Client: The target is 2-amino-4-hydroxy-6-hydroxymethyldihydropteridine diphosphokinase from Thiomicrorhabdus.

Target sequence: MSVVESQVFLGLGSNLDNPKRQLERAIEALHSHPEISAVMSSSFYGSKPLGPQDQPDFVNAVLQVSTSLSPQALLKVTQNIEETLGRVKKRHWGERLIDVDILVYGSQVIDEDNLQIPHPQIPNRDFVLLPIQEISPNLSIPNLPNLEQMISALDETFVVALDAS

Starting binder: MSFLKIFKKFSLEELREIYAALERILEILEEEYGIKHPAQGFAPAYDVWRAARILEKYIKKLEAEQ

Predicted complex (target, then binder):
């Protein structure tokens, strides 16, 4: 009997200490987990470079993974990755080197004190919506409009796919 | 949320004051709380940053129409 696996979309973001490298480290950690299988990764998205040597101030991506972990178990994994990769605390409000957020967990709707799925800010973040559109343009997210409607509601988008290198 | 829909309710003079306030909030978030970038962790600072960028563009449009 095969184990039941769920299709999950994870949001990754960094704005400190070479953000592309931080995302690469987080992706590697996620894909190395024995109960998480890679399905699809978006391009990295960030601010448009102003010149040929300019580096983006922030970088975001979305991963589609398959997992047998429950939503709460997956949350513990993502929190552990955030803690392990982002050990430096510089301020009372705490900056992290990497954020790993659960965006969508199959068709589940979860509203608990420590976990809200689908992530409530999906409609308000071009750096989530554009990567999702890239890798899963027809994704149906519970209780949300389609991707095209959400993107058009933003007035303007401020991120672009970055060149692969 | 459409910030432009909100901004269209105000005069150019009022919009300039709102823009200055948004920029001051962004400065405080960075200086006092270490929030350097709007896109980290779904922080509300991204909403403030987006609003400021959209408002700046809208003010420039209105100034060009004078």
């Amino acid at each position: 009997m095969s184990v039941v696996e769920s299709q999950v979309f994870l949001g990754l973001g960094s704005n400190l200490d070479n953000p592309k490298r931080q995302l690469e480290r987080a992706i590697e950690a996620l894909h190395s987990h024995p109960e998480i299988s890679a399905v699809m990764s978006s391009s990295f998205y960030g601010s448009k470079p102003l010149g040929p040597q300019d580096q983006p101030d922030f970088v975001n991506a979305v991963l589609q993974v398959s997992t047998s972990l429950s939503p709460q178990a997956l949350l513990k994994v993502t929190q552990n990755i955030e803690e392990t990769l982002g050990r430096v605390k510089k301020r009372h409000w705490g900056e992290r080197l990497i954020d790993v957020d659960i965006l969508v967990y199959g068709s589940q709707v979860i509203d608990e004190d420590n976990l809200q799925i689908p992530h409530p800010q999906i409609p308000n973040r071009d750096f989530v919506l554009l990567p999702i559109q890239e890798i899963s343009p027809n994704l149906s997210i519970p209780n949300l409009p389609n991707l095209e409607q959400m993107i058009s509601a933003l007035d303007e988008t401020f991120v672009v796919a970055l060149d692969a290198s | 949320m459409s910030f432009l829909k909100i901004f269209k309710k105000f005069s150019l003079e009022e919009l300039r004051e709102i823009y200055a306030a948004l920029e001051r909030i962004l400065e405080i978030l960075e200086e006092e709380y270490g929030i350097k970038h709007p896109a980290q962790g779904f922080a509300p600072a991204y909403d403030v940053w987006r609003a400021a960028r959209i408002l700046e563009k809208y003010i420039k449009k209105l100034e060009a129409e004078q």

Consultant: All structures and binding effects here are computed predictions, so experiments could disagree.

Client: Binder Tyr46 rests against target Arg125, Asp126 and Phe127 and hydrogen-bonds to Asp126, while binder Lys57 forms a salt bridge with target Glu156. How does Y46L with K57R look for binding?

Consultant: Very poor; predicted binding deteriorates sharply, and the mutant has no reliable placement. Leucine lacks the ring and hydroxyl, which may matter, but either swap could be responsible.

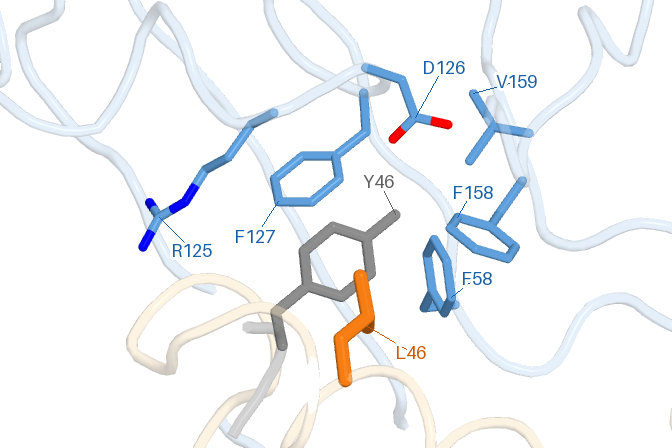
Y46L near target Arg125, Asp126 and Phe127, with the old side chain gray, the new one orange and target residues blue. In every panel, a dashed line is a polar contact in that particular model; a bond that most other predictions lack is treated as absent in the text.

Client: Summarise the effect of E32Q with R50I. Binder Glu32 has no stable contact; Arg50 hydrogen-bonds to the target's Leu154 backbone and touches its Phe158.

Consultant: Reduced binding is predicted, with the binder's position uncertain. Isoleucine's side chain cannot donate that hydrogen bond, a plausible cost.

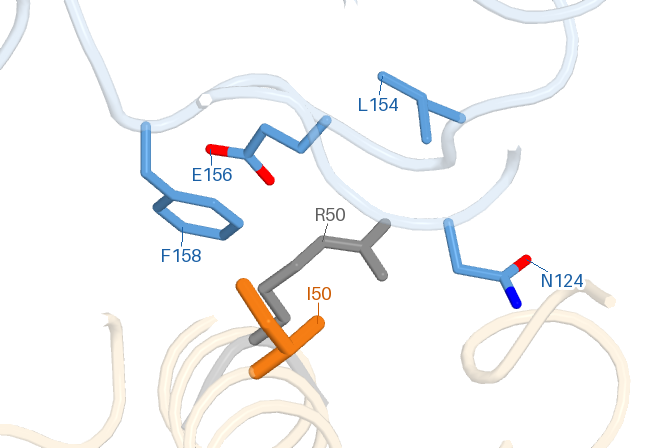
R50I near target Leu154 and Phe158.

Client: Binder Phe3 bonds through its backbone to target Asp155, and binder Arg53 lies against target Phe158. Would F3S with R53E hold more firmly?

Consultant: No, far less firmly in the prediction, and no convincing arrangement emerges. Added negative charge near target Asp155 and Glu156 may hurt, as may losing the binder's phenyl ring.

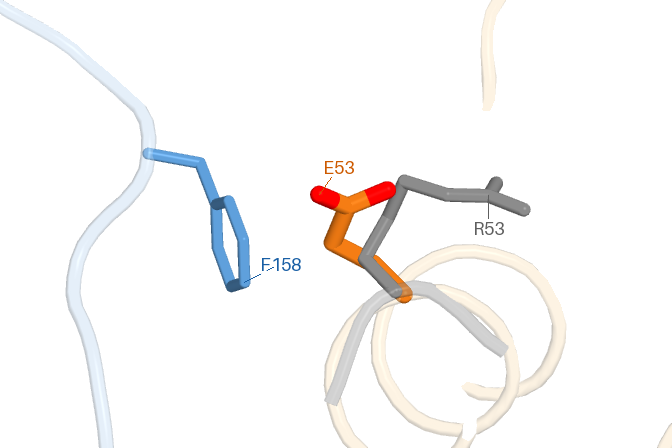
R53E beside target Phe158.

Client: How does R50M with R53V look? Both arginines touch target Phe158, and the first bonds to its neighbouring Leu154 backbone.

Consultant: Poor; modelled binding weakens, without a dependable placement. Hydrophobic side chains might suit the ring, but probably cannot replace arginine's polar contribution.

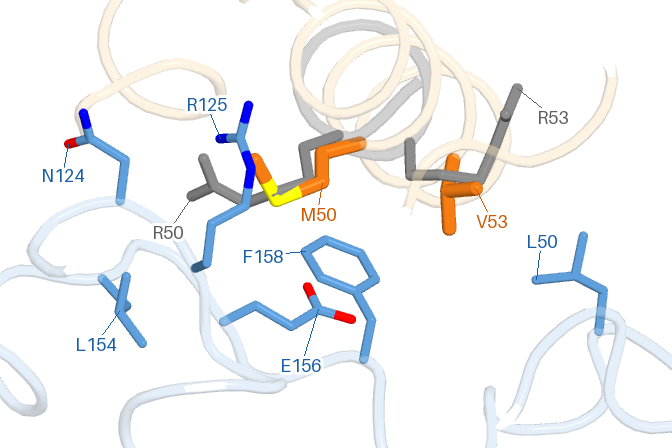
R50M and R53V near target Leu154, Glu156 and Phe158.

Client: Binder His37 touches target Asp57 and Phe58, its backbone bonding to Asn15. Binder Gln40 touches target Asn15 and bonds to the Arg96 backbone. Summarise H37Y with Q40N.

Consultant: Essentially unaltered predicted binding. Tyr37 makes no lasting contact, while Asn40 meets target Ser14 and Phe58, so the original loop contacts seem replaceable. The starting design remains the incumbent.

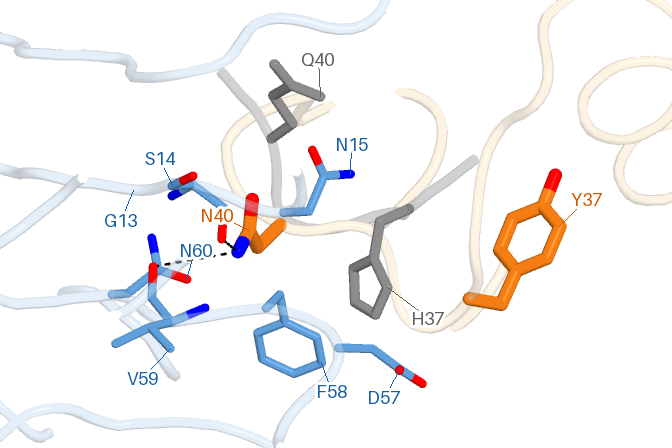
H37Y and Q40N near target Ser14, Asn15 and Phe58.

Client: Would E32D with Y46F grip more firmly? Binder Glu32 has no regular partner, and Tyr46 sits against target Arg125 to Phe127, bonding to Asp126.

Consultant: No, a far weaker grip is expected, with no trustworthy placement. Phenylalanine keeps the ring but lacks the hydroxyl, suggesting that the bond to Asp126 matters, although E32D could contribute.

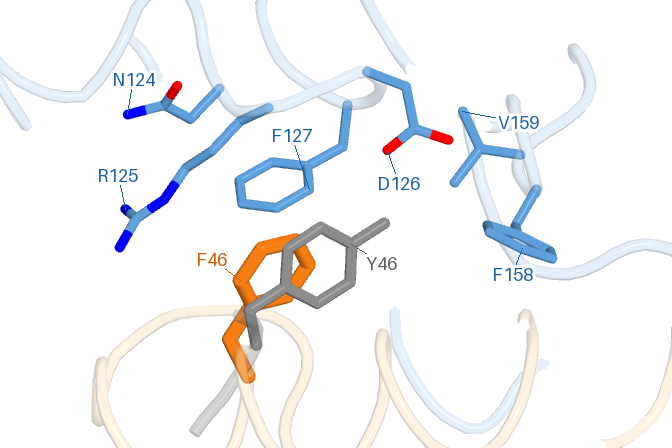
Y46F near target Asp126 and Phe127.

Client: Binder Met1 grazes target Asn124, Ala153 and Asp155; binder Ala39 touches target Phe58 and Phe127. How does M1Y with A39W look?

Consultant: Unremarkable, with predicted binding about unchanged. The binder shifts, with Tyr1 meeting target Pro123 and Asn124, and Trp39 lying against target Asp57 and Phe58. Losses elsewhere may offset the gains.

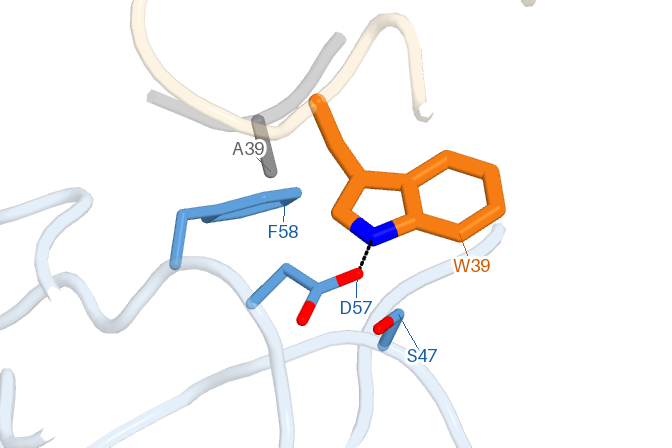
A39W near target Asp57 and Phe58, with the old binder laid onto the new pose.

Client: Summarise Y33I with D47N. Binder Tyr33 brushes target Trp93, and binder Asp47 forms a salt bridge with target Arg125.

Consultant: Computed binding is much the same. Ile33 settles against Trp93, while Asn47 only skims target Gln121 and Asn124. Either the salt bridge is dispensable here or the new packing compensates.

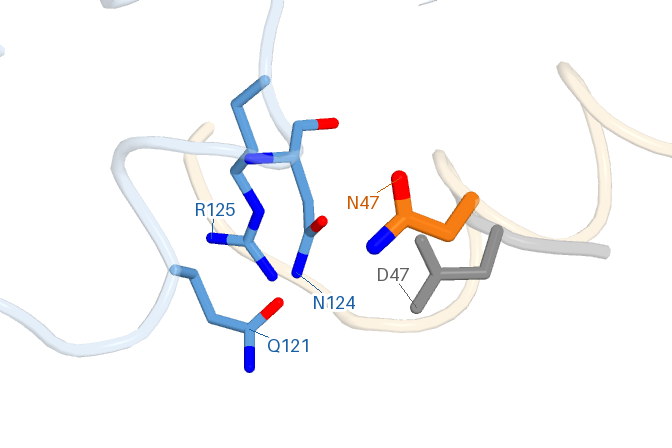
D47N near target Gln121, Asn124 and Arg125.

Client: Neither Leu22 nor Pro38 of the binder consistently touches the target. Would L22P with P38L hold more firmly?

Consultant: Yes, more firmly by prediction, and this mutant becomes the incumbent. Neither new residue makes a stable contact, but the binder repositions: its Met1 engages target Pro123 and Asn124, and its Ile35 meets target Gln121. Adding proline to a helix and removing one from a loop may reshape the binder.

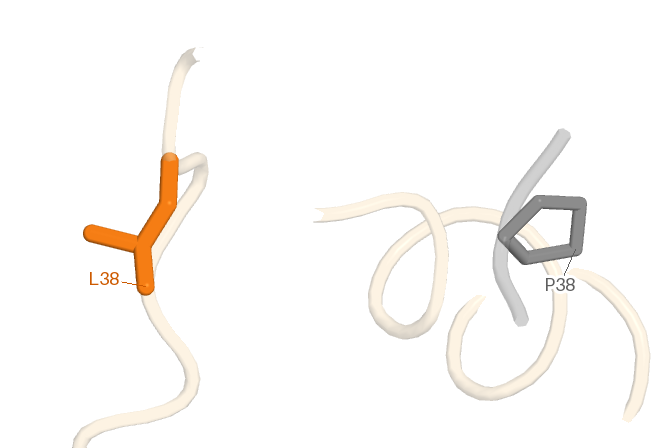
P38L, with the old binder laid onto the new pose and no target residue close enough to draw.

Client: Binder Gly41 now grazes target Asp99. Binder Tyr46 touches target Phe58, Phe127 and Val159 and still bonds to Asp126. How does G41Y with Y46I look?

Consultant: Poor; predicted binding deteriorates. In a shifted pose, Tyr41 meets target Asn114, and Ile46 keeps both phenylalanines but loses Asp126. The missing bond or the bulk replacing glycine could explain it.

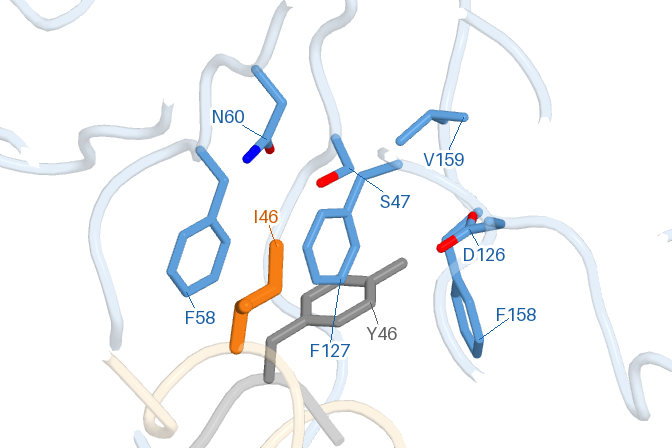
Y46I near target Phe58, Asp126 and Phe127.

Client: Summarise L4K with W49M. Binder Leu4 touches target Asp155 and bonds to it through the backbone; binder Trp49 rests on target Phe158.

Consultant: Reduced binding is expected. Lys4 scarcely reaches Asp155, and Met49 contacts target Phe58 instead. Opposite charge apparently does not guarantee a salt bridge, and methionine lacks tryptophan's broad face.

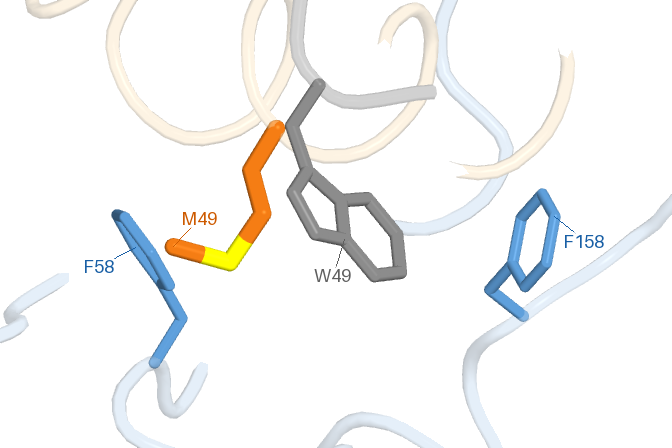
W49M near target Phe58 and Phe158.

Client: Binder Met1 touches target Pro123 and Asn124, with a backbone bond to the proline. Binder Tyr46 retains its aromatic neighbours and bond to target Asp126. Would M1R with Y46M hold more firmly?

Consultant: No, far less firmly as modelled, and the placement is unreliable. Methionine offers neither ring nor hydroxyl, consistent with the other Tyr46 mutants, though M1R may share the blame.

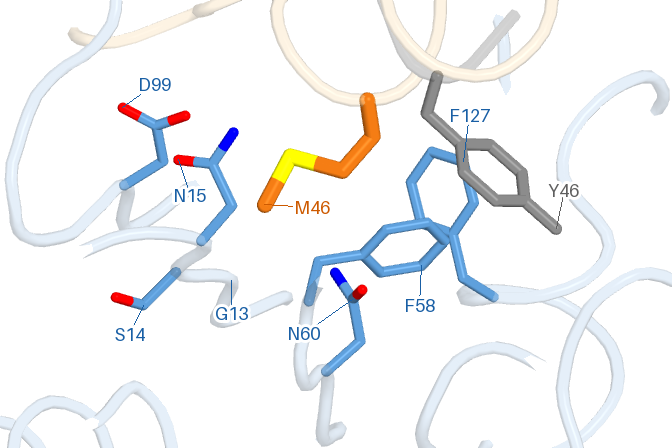
Y46M near target Phe58 and Phe127.

Client: How does Y33F with A39Y look? Binder Tyr33 touches target Asn124, its backbone bonding to target Gln121; binder Ala39 now lacks a stable partner.

Consultant: Promising: predicted binding improves, and both swaps join the incumbent. Phe33 keeps the same contacts and Tyr39 adds none, so the contacts do not explain the gain.

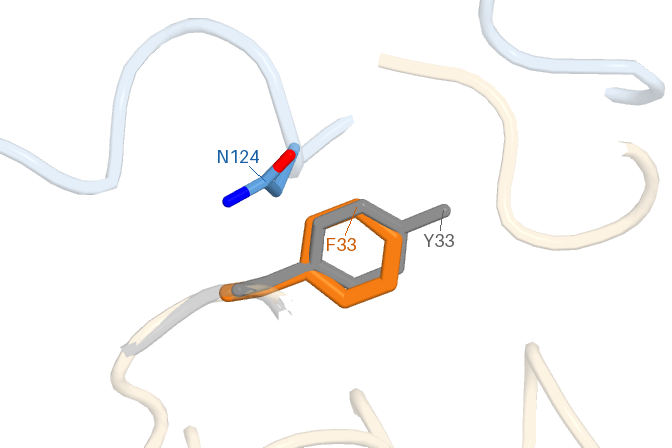
Y33F beside target Asn124.

Client: Binder Asp47 pairs with target Arg125, and binder Ile54 lies against target Asp155 and Phe158. Summarise D47E with I54L.

Consultant: Greatly reduced predicted binding, with no credible docking. Both swaps preserve chemistry, so length or branching probably matters. Asparagine, tolerated earlier at binder position 47, matches aspartate's length, whereas glutamate is longer.

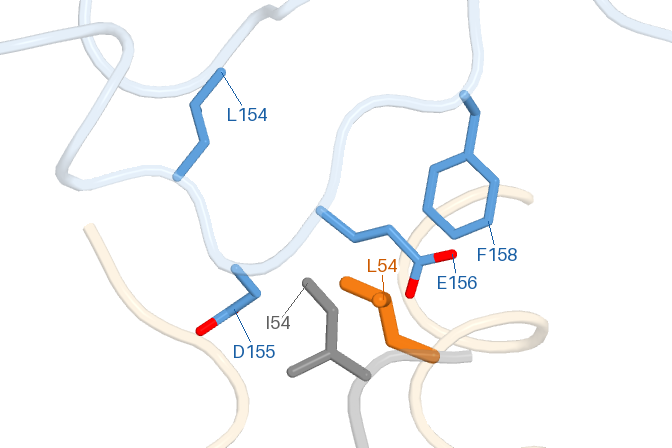
I54L near target Asp155 and Phe158.

Client: Would F33M with K57H hold more firmly? Binder Phe33 contacts target Gln121 and Asn124, and binder Lys57 has its salt bridge to target Glu156.

Consultant: No, about as firmly in the prediction, so the incumbent stays. Met33 keeps Asn124 but loses the Gln121 bond. His57 touches and hydrogen-bonds to Glu156, perhaps standing in for the salt bridge.

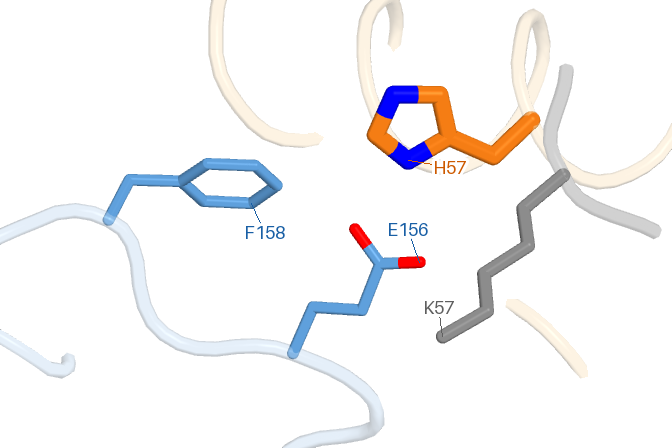
K57H near target Glu156 and Phe158.

Client: Binder Lys36 has no persistent contact, and Arg53 leans on target Phe158. How does K36S with R53S look?

Consultant: Promising: computed binding improves, making this the incumbent. Ser36 has no regular partner and Ser53 still touches Phe158, while binder Trp49 gains packing with target Pro52 and hydrogen bonds to target Asp54. A smaller residue one helical turn away may give the tryptophan room.

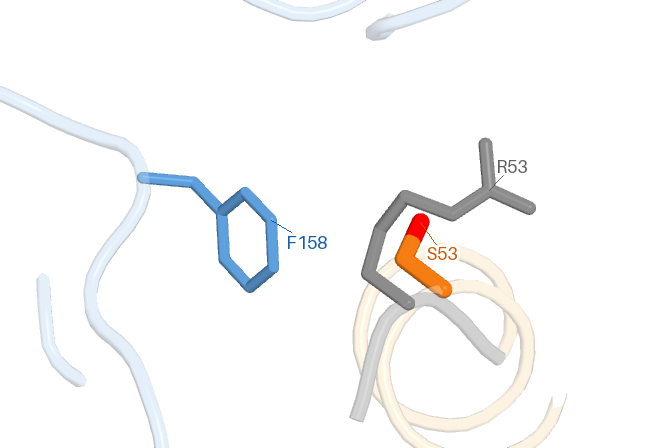
R53S beside target Phe158.

Client: Summarise H37Y with S53R. Binder His37 now has no stable contact, and Ser53 touches target Phe158.

Consultant: Sharply reduced binding is predicted. Tyr37 brushes target Gln121 and Arg125, and Arg53 keeps Phe158, but binder Trp49 loses a bond to target Asp54. That fits the crowding idea, though H37Y, tolerated in an earlier pose, may matter here.

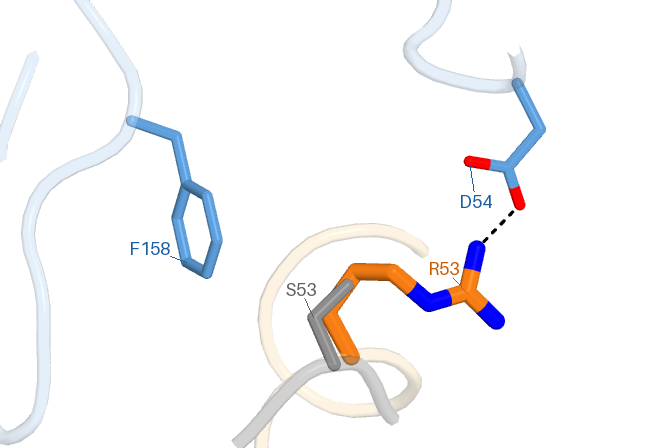
S53R near target Asp54 and Phe158.

Client: Binder Ala45 lacks a regular partner; Tyr46 touches target Phe58 and Phe127 and bonds to Asp126. Would A45H with Y46H hold more firmly?

Consultant: No, a far looser hold is predicted. The binder shifts, and His45 bonds to target Asn15 and Glu95. His46 keeps the phenylalanines but loses Asp126, possibly because it lacks tyrosine's reach.

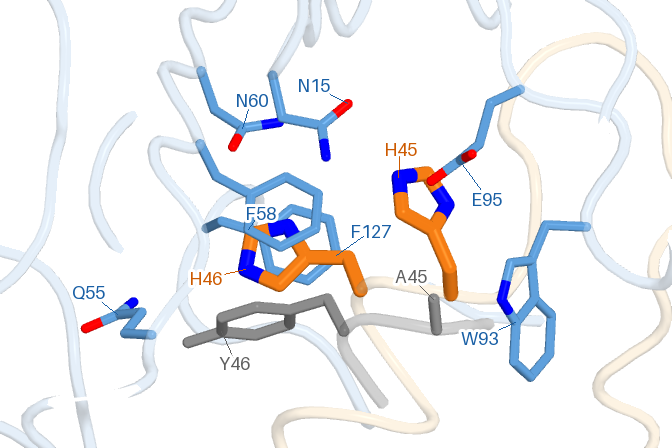
A45H and Y46H near target Asn15, Phe58, Glu95 and Phe127.

Client: Which design is best overall?

Consultant: The incumbent carrying L22P, Y33F, K36S, P38L, A39Y and R53S, predicted to bind far better than the start, with a confidently modelled interface.

Its sequence: MSFLKIFKKFSLEELREIYAAPERILEILEEEFGISHLYQGFAPAYDVWRAASILEKYIKKLEAEQ

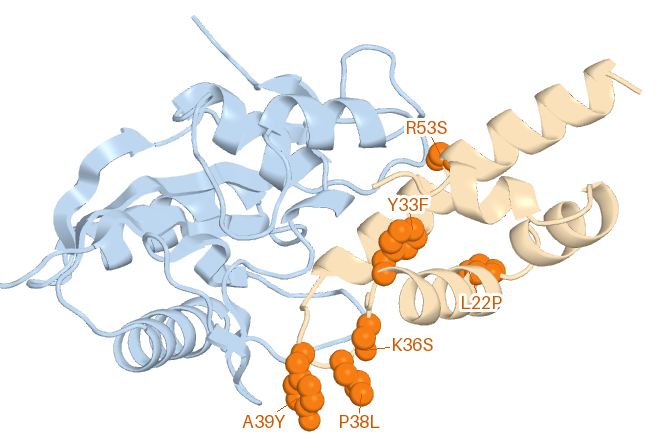
The final complex, with the target pale blue, the binder pale orange and side chains that differ from the start as orange spheres.

Client: What does this target want from a binder?

Consultant: The swaps came in pairs, so individual preferences are inferences. The predictions most consistently favor binder Tyr46, its ring against target Phe58 and Phe127 and its hydroxyl available to Asp126. Along that binder helix, they favor a broad Trp49 reaching the target's Pro52 to Pro56 loop and Phe158, Arg50 donating hydrogen bonds to the target backbone, and a small serine at 53. They also favor keeping the short Asp47 beside target Arg125, the branched Ile54 against target Phe158, and a hydrogen-bond donor at 57 facing target Glu156.

The binder's first residues and positions 33 and 34 add mostly backbone bonds, and positions without direct contacts can matter too. The predictions argue against replacing binder Tyr46, making position 50 hydrophobic, putting glutamate at 53 or restoring arginine there, and assuming that conservative swaps are harmless.